Interviewer: How does an antibody fit a largely helical surface where greasy side chains lie among charged ones? It has to cover the former without stranding the latter away from water. That is the problem posed by this site on a bacterial DUF3703 domain-containing protein.

The target sequence is: MTGFDPHRLAEERSLELHRRVAAELARDGAIVSRAAERVVAWRASGALHGEYAELWMGLLRGPRGELLRVLVDESEAGRRLRQTSPFSFVVSPRERWGLWREVRERLESGAT

The starting antibody Fv is: VH: QVQLQESGPGLVKPSGTLSLTCAVSGGSISSDYDFTWVRQPPGRGLEWIGEISYNGRTNYNPSLKSRVTISVDQSKSQFSLKLTSVTAADTAVYYCLRSIFFEYAWGQGTLVTVSS VL: DIQLTQSPSSLSASVGDRVTITCRASQSILKFLNWYQQKPGKAPKFLIFSTYNLLSGVPSRFSGGGSGTDFTLTISSLQPEDFATYYCQQIVSTPKTFGQGTKVEIK

Here is the predicted structure of the unmutated complex.
């Protein structure tokens, strides 16, 4: 971990999480409806700024293929968007911990 | 039917302050909505001025940030724009806008001329 | 700031023509582009959000496309009520800039 960029670790973890979300979306379209409900609730509570809620809702109501591509987009815009993602519920806490560990180990091995 | 109406002085002297209000009628000015100001100089394109979220967070166009203030008065069902130190370049039609997701309501627009 | 450049700045077309307007962003905005129609003396009318999604009441002859930096608005069969100025807007980052506009005139 020492000498390791914490921002890169967080971004790689988020990207890997959303790759799993994209795979689950291919199997279960109801995930989109639940994510939309979370966006609406978070905006109402103040947990999510309205500008990000609009971006997410536009994707969630749009074509499924475009949503899947944006979820794993590696641009700065894609990374920023994932920081506010409504899809954390798709991966259980246990699965997420395992994923977090795997990503850290990959980056610590110097596989750059 | 929700309606938005801009009001304020149509003429402002250079170096003065442009002050506009947007009154919301026929609908709610609840804490769920976002409010935006957009302007359009005569014969030119649209310029985004800034927005205020339903919980008071503001985002301003950086080119105007030091001169612009947007605020909400829920008790009067109004939101407002203040633009200080105006010049002729601030002459434009000013539009107010209320939104929640993809439900947008625009004001009719009001011309503000900056001239001595 | 993200600049949006529309092409063409103006065009003339006949009723029934297919019209395509382009909007190019100075950097990727993913899918986060809106389209507006404005007639003289009127407030803009929202047509399309997030590249593809027509608002309720917008005729199906309007469609949007593109991604990343290159976007289009298409009118499949131009009608007399479609002459107006069209604006794109990006909403991914502050300031939420507009394109300079494309004026569509009927011959």
């Amino acid at each position: 971990m020492t000498g390791f960029d914490p921002h890169r670790l967080a971004e790689e973890r988020s990207l890997e999480l959303h790759r799993r979300v994209a795979a689950e979306l291919a199997r279960d379209g109801a995930i989109v409806s639940r994510a939309a409900e979370r966006v609406v609730a978070w905006r109402a509570s103040g947990a999510l700024h309205g500008e990000y809620a609009e971006l997410w809702m536009g994707l969630l109501r749009g074509p499924r293929g475009e949503l899947l591509r944006v979820l794993v987009d590696e641009s700065e815009a894609g990374r920023r968007l994932r920081q506010t993602s409504p899809f954390s519920f798709v991966v259980s806490p246990r699965e997420r911990w395992g994923l977090w560990r795997e990503v850290r180990e990959r980056l610590e091995s110097g596989a750059t | 039917q929700v309606q938005l109406q801009e009001s304020g002085p149509g003429l402002v002297k250079p170096s003065g302050t442009l002050s506009l209000t947007c009154a919301v009628s026929g609908g709610s000015i609840s804490s769920d909505y976002d409010f935006t100001w957009v302007r359009q100089p005569p014969g030119r394109g649209l310029e985004w001025i800034g927005e205020i979220s339903y919980n008071g967070r503001t985002n301003y166009n950086p080119s105007l940030k030091s001169r612009v203030t947007i605020s909400v008065d829920q008790s009067k069902s109004q939101f407002s724009l203040k633009l200080t130190s105006v010049t002729a370049a601030d002459t434009a039609v000013y539009y107010c806008l209320r939104s929640i997701f993809f439900e947008y309501a625009w004001g009719q627009g009001t011309l503000v001329t900056v001239s001595s | 700031d993200i600049q949006l450049t529309q092409s063409p700045s103006s065009l003339s077309a006949s009723v029934g023509d297919r019209v395509t307007i382009t909007c190019r962003a100075s950097q990727s905005i993913l899918k986060f582009l809106n389209w507006y129609q404005q007639k003289p003396g009127k407030a803009p009318k929202f047509l399309i959000f997030s590249t593809y999604n027509l608002l309720s009441g917008v005729p199906s002859r309007f469609s949007g496309g593109g991604s990343g930096t290159d976007f289009t608005l298409t009118i499949s069969s131009l009608q007399p009520e479609d002459f107006a100025t069209y604006y794109c807007q990006q909403i991914v980052s502050t300031p939420k800039t507009f394109g300079q506009g494309t004026k569509v005139e009927i011959k």

Designer: Every structure and outcome here reflects how a predictive model sees the interface, and none is a laboratory measurement. HC and LC mark the antibody's heavy and light chains, each numbered sequentially rather than by an antibody scheme. Each step is compared with the template, meaning the best design so far.

Interviewer: We begin in CDR-L1 with LC phenylalanine 32 to leucine. The ring rests against target Leu55, Leu59 and Leu81. What happens?

Designer: The modelled interaction gets much weaker, so the template stays. The variant has no reliable predicted placement, leaving no contacts to describe. Leucine is still hydrophobic, which suggests that greasiness alone is not enough for this patch.

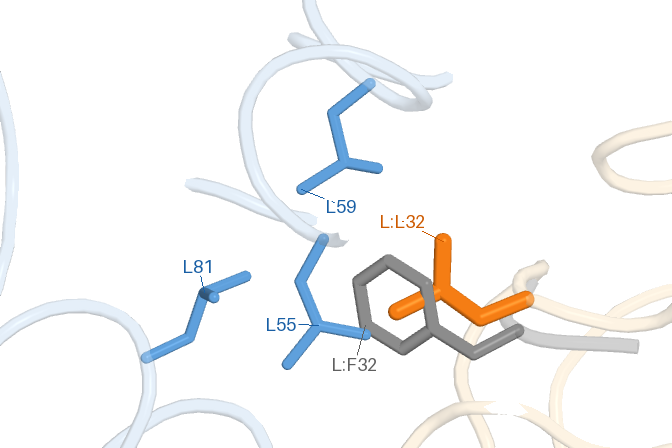
LC phenylalanine 32 to leucine beside target Leu55, Leu59 and Leu81, with the old side chain gray, the new one orange and target residues blue. The close-ups each come from a single predicted structure, whose polar contacts are dashed; the text goes by what most predictions agree on, which may be fewer bonds.

Interviewer: In the same loop, what about LC leucine 30 to arginine? The leucine touches target Asp73 and Ala77.

Designer: Predicted affinity is far lower, and the mutation is dropped. The binding arrangement becomes uncertain, so contacts cannot explain the loss. Arginine could in principle pair with the aspartate, but a long, charged side chain may fit poorly where leucine lies against the target.

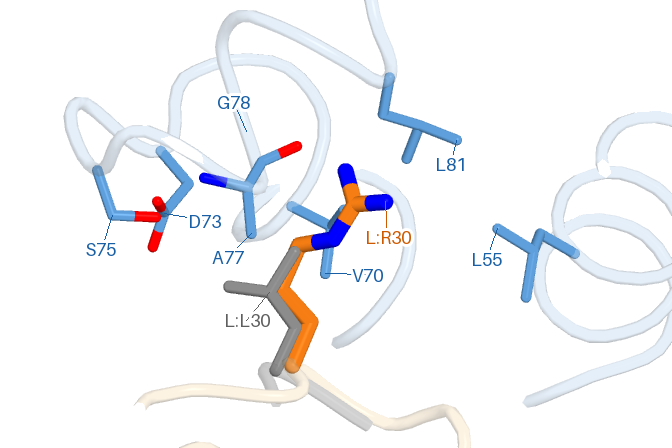
LC leucine 30 to arginine, overlaid on the template's pose near target Val70, Asp73, Ala77 and Leu81.

Interviewer: In CDR-H3, the step is HC tyrosine 104 to arginine. The tyrosine hydrogen bonds to target Glu54. How does that fare?

Designer: It is predicted to strengthen binding and becomes the template. HC Arg104 forms a salt bridge with target Glu54, and adding charge attraction to a polar contact is the likely benefit. Nearby, HC Phe102 gains contact with target Arg61, while HC Phe101 loses its packing against target Glu54.

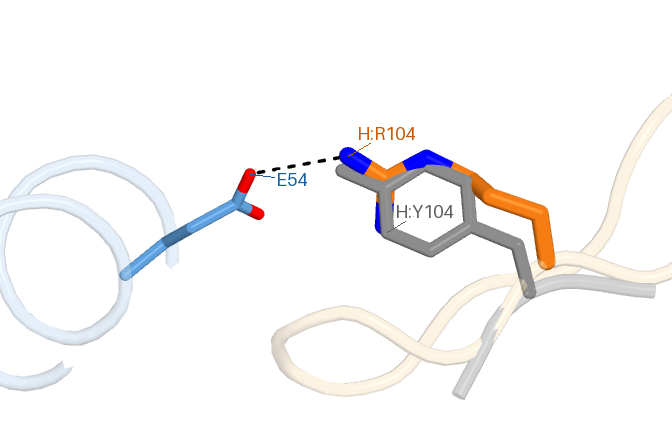
HC tyrosine 104 to arginine, shown with target Glu54.

Interviewer: Take HC phenylalanine 101 to tyrosine. This ring lies among target Val40, Arg43, Ala53 and Met57. What does a hydroxyl do?

Designer: Predicted affinity is about the same, and the template keeps phenylalanine. Tyrosine loses target Val40 but holds the other contacts. The ring they share probably does most of the work.

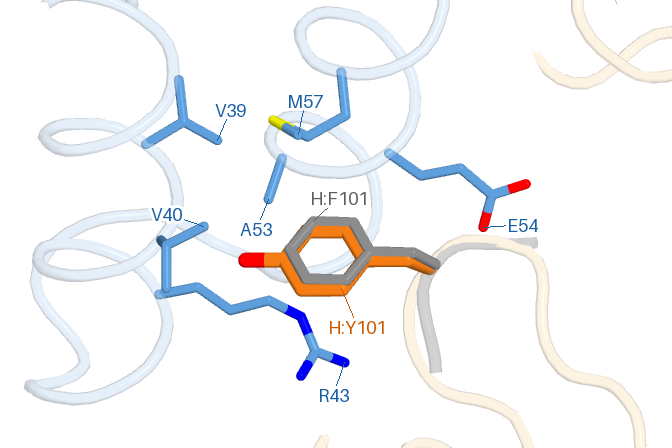
HC phenylalanine 101 to tyrosine among target Val40, Arg43, Ala53 and Met57.

Interviewer: LC leucine 30 to arginine comes up again, now alongside HC Arg104. The leucine still meets target Asp73 and Ala77. And here?

Designer: It comes out far behind in the prediction and is set aside. Once more, no trustworthy arrangement emerges. The heavy chain's new salt bridge apparently cannot make up for whatever this mutation disturbs.

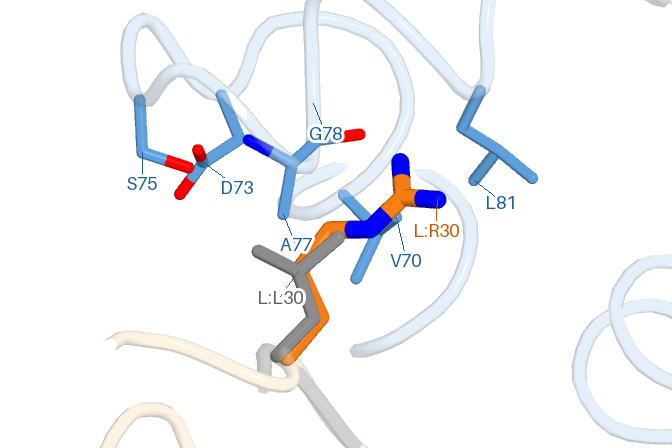
LC leucine 30 to arginine, superimposed on the template's pose beside target Val70, Asp73 and Ala77.

Interviewer: And LC phenylalanine 32 to leucine on this template, where the ring still covers target Leu55, Leu59 and Leu81?

Designer: That is predicted to destabilize the complex greatly, so phenylalanine stays. The antibody's position on the target is again unresolved. Seeing this in both backgrounds suggests that the ring helps seat the light chain.

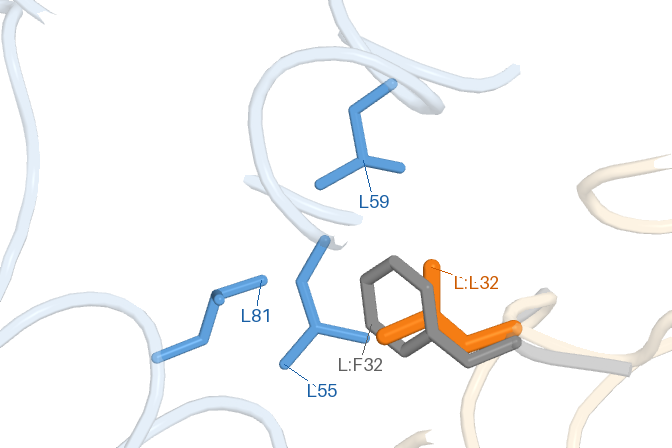
LC phenylalanine 32 to leucine, with target Leu55, Leu59 and Leu81.

Interviewer: In CDR-H2 we have HC asparagine 59 to serine. In the template, the asparagine hydrogen bonds to target Glu51. What follows?

Designer: The two are roughly level in the prediction, and the template is unchanged. The shorter serine makes no lasting contact with the target. That hydrogen bond may be worth little, perhaps because water serves the glutamate equally well.

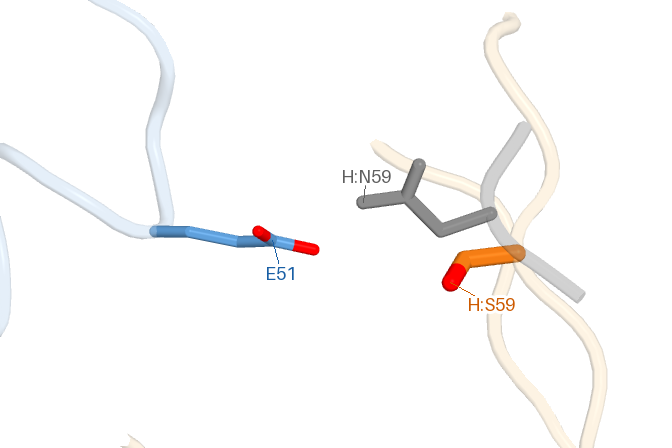
HC asparagine 59 to serine, shown with target Glu51.

Interviewer: What of LC phenylalanine 32 to tryptophan, a larger ring at the position facing target Leu55, Leu59 and Leu81?

Designer: Predicted affinity is much lower, and it is not kept. Yet tryptophan retains those leucines, reaches target Val70 and hydrogen bonds to the backbone of target Leu55. Elsewhere, LC Lys96 gains a salt bridge with target Glu51, and LC Phe49 leaves target Gly58. These contacts do not explain so large a loss. Possibly the extra bulk shifts how the antibody sits.

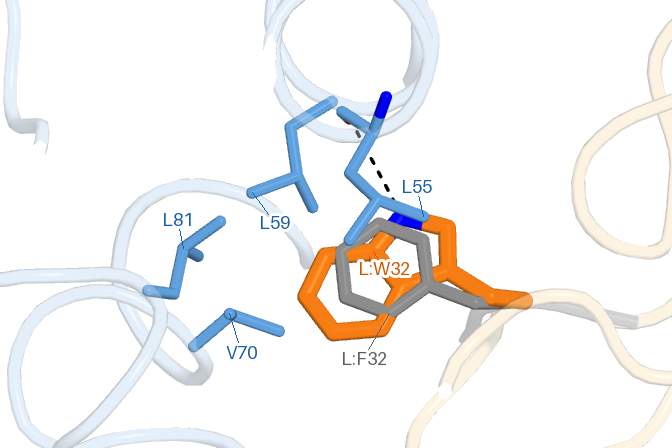
LC phenylalanine 32 to tryptophan beside target Leu55, Leu59, Val70 and Leu81.

Interviewer: Then LC phenylalanine 32 to isoleucine, putting a branched side chain where the ring meets those same leucines?

Designer: The modelled interaction gets weaker, though less drastically, and the template stands. Isoleucine touches target Leu55 and Leu59 but misses Leu81. With smaller and larger replacements all behind, the patch seems suited to phenylalanine's size and flat shape. Why isoleucine costs less than leucine is unclear.

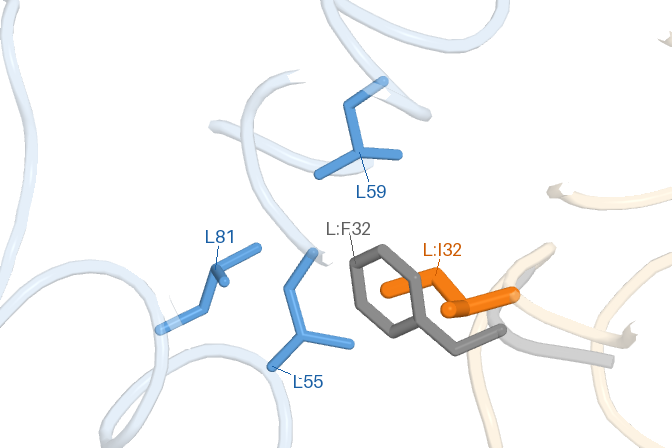
LC phenylalanine 32 to isoleucine near target Leu55, Leu59 and Leu81.

Interviewer: Back in CDR-H3, the step is HC phenylalanine 102 to threonine. The ring leans on target Met57 and Arg61. What is the result?

Designer: It is predicted to weaken binding sharply and is discarded. Threonine hydrogen bonds to target Arg61, but the packing against both residues is gone. A small polar group probably cannot replace a broad ring lying over methionine and the arginine's long side chain.

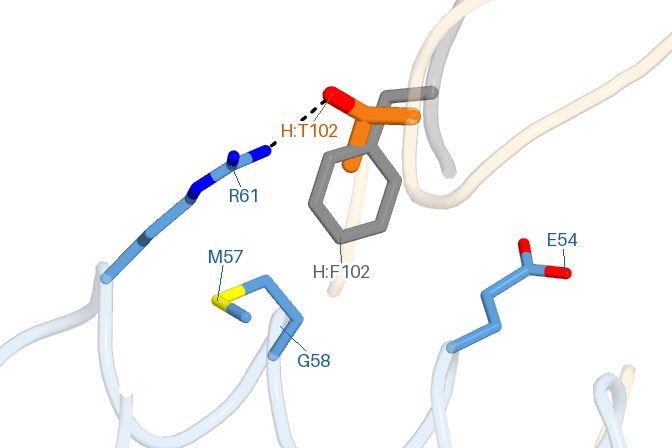
HC phenylalanine 102 to threonine, with target Glu54, Met57, Gly58 and Arg61.

Interviewer: Consider LC lysine 31 to proline in CDR-L1. In this template, the lysine lies against target Glu66. Which way does it go?

Designer: Proline comes out ahead in the prediction and joins HC Arg104 in the template. It keeps contact with target Glu66 and adds Leu59 and Val70. LC Asn53 gains a hydrogen bond to the backbone of target Gly58, and HC Phe101 regains packing against target Glu54 as LC Ile91 loses it. Proline may help by covering nonpolar surface compactly while restricting the loop's backbone.

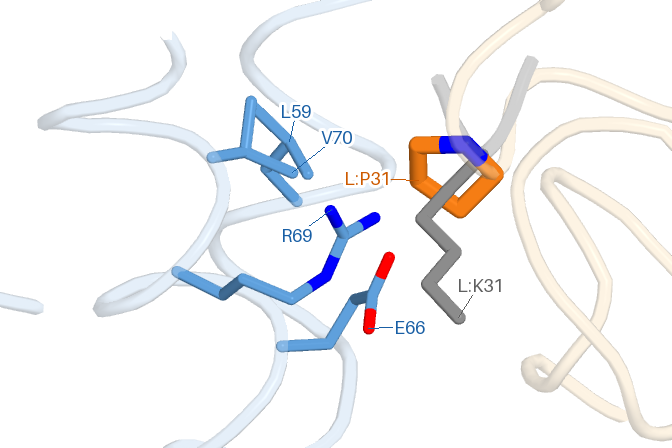
LC lysine 31 to proline near target Leu59, Glu66, Arg69 and Val70.

Interviewer: HC phenylalanine 101 to tyrosine returns. The ring now touches target Val40, Arg43, Ala53, Glu54 and Met57, and the residue's backbone hydrogen bonds to that glutamate. What happens this time?

Designer: The modelled interaction is essentially unchanged, so phenylalanine remains. Tyrosine again gives up target Val40 and preserves the rest, including the backbone bond. The hydroxyl appears tolerated without offering anything.

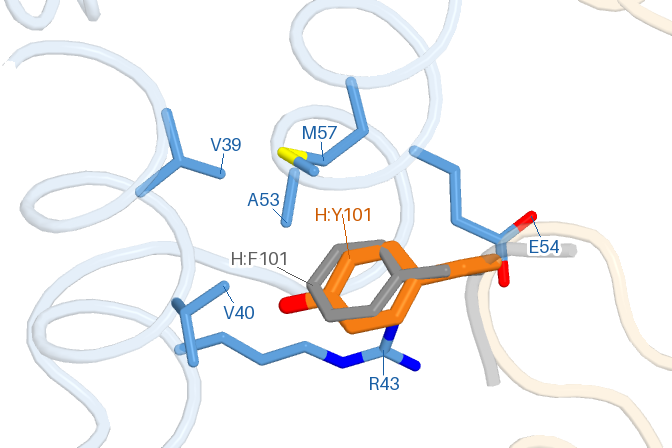
HC phenylalanine 101 to tyrosine, with target Val40, Arg43, Ala53, Glu54 and Met57.

Interviewer: How about LC proline 31 to tyrosine, where the proline contacts target Leu59, Glu66 and Val70?

Designer: Predicted affinity is lower, and proline is retained. Tyrosine touches the same residues and adds a hydrogen bond to the backbone of target Leu59, while HC Phe101 loses its packing against target Glu54. Since the local contacts survive, I infer that proline's advantage lies in its compactness or rigidity.

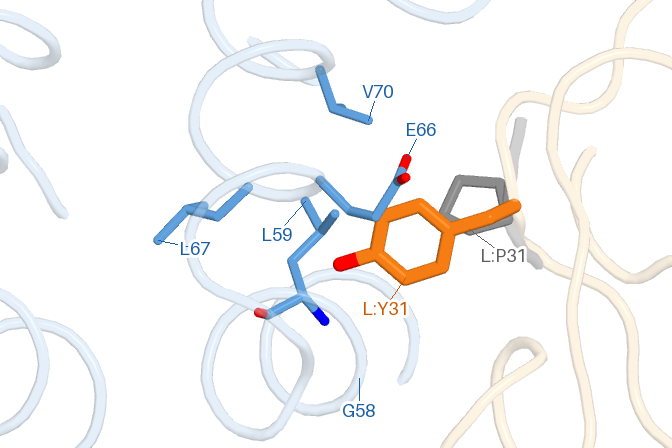
LC proline 31 to tyrosine beside target Leu59, Glu66 and Val70.

Interviewer: In CDR-L3 comes LC isoleucine 91 to leucine. The isoleucine sits against target Leu55. Does moving the branch matter?

Designer: Predicted affinity hardly moves, and the template keeps isoleucine. Leucine only grazes target Glu54 and Leu55. Loosening this contact has no evident cost, so it is probably a minor one.

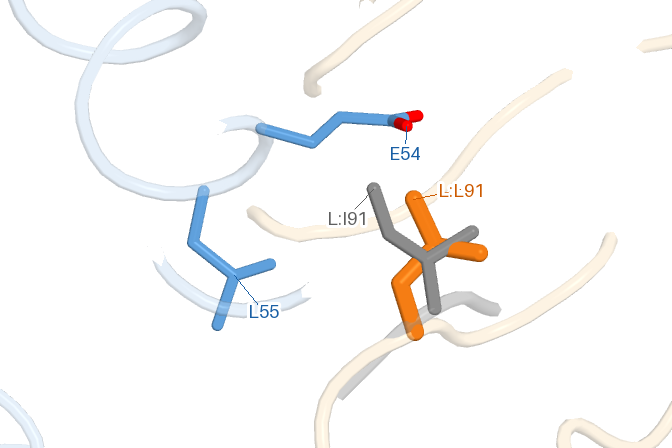
LC isoleucine 91 to leucine, shown with target Glu54 and Leu55.

Interviewer: Next door is LC valine 92 to leucine. The valine has no consistent contact with the target. How does that step fare?

Designer: It is predicted to stabilize the complex and is carried forward. LC Leu92 reaches target Ala77, plausibly because its extra carbon closes a gap. HC Arg57 also gains a salt bridge with target Glu51, so the benefit may not be purely local.

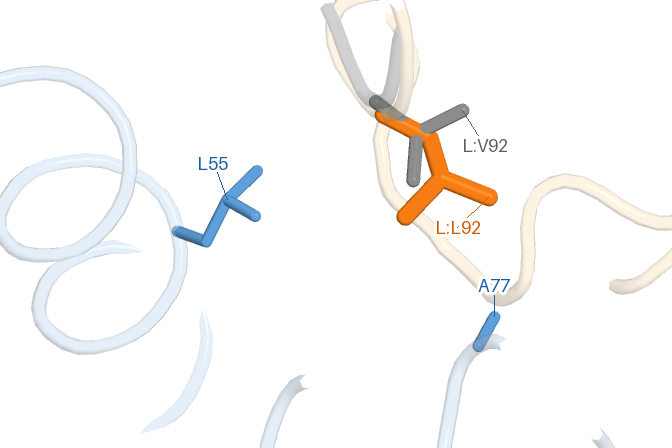
LC valine 92 to leucine near target Leu55 and Ala77.

Interviewer: Which design is best overall?

Designer: The one combining HC tyrosine 104 to arginine, LC lysine 31 to proline and LC valine 92 to leucine. It comes out far ahead of the starting antibody in the prediction, and its interface is modelled with confidence.

Its sequence is: VH: QVQLQESGPGLVKPSGTLSLTCAVSGGSISSDYDFTWVRQPPGRGLEWIGEISYNGRTNYNPSLKSRVTISVDQSKSQFSLKLTSVTAADTAVYYCLRSIFFERAWGQGTLVTVSS VL: DIQLTQSPSSLSASVGDRVTITCRASQSILPFLNWYQQKPGKAPKFLIFSTYNLLSGVPSRFSGGGSGTDFTLTISSLQPEDFATYYCQQILSTPKTFGQGTKVEIK

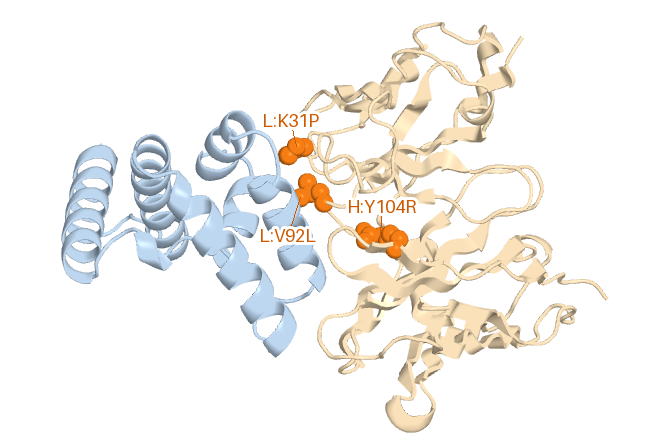
The whole final complex, with the target pale blue, the antibody pale orange and the side chains that differ from the start as orange spheres.

Interviewer: So what does this target want from a binder?

Designer: The predictions favor phenylalanine at LC 32, over target Leu55, Leu59 and Leu81, and at HC 102, over target Met57 and Arg61. HC 101 makes broad contact with either phenylalanine or tyrosine. Around these rings, they favor nonpolar side chains: leucine at LC 30, compact proline at LC 31, and leucine at LC 92 to reach target Ala77. Positive charge is favored at HC 104, opposite target Glu54. HC Asp34 pairs with target Arg43 in both the starting and final models, though no step tests it, while HC 59 and LC 91 tolerate the conservative changes tried.

The predictions argue against resizing LC Phe32, putting arginine at LC 30 or tyrosine at LC 31, and trading the ring of HC Phe102 for a small polar group. Several mutations gain a hydrogen bond and still fall behind, so in these models a new bond is no substitute for a side chain that fits.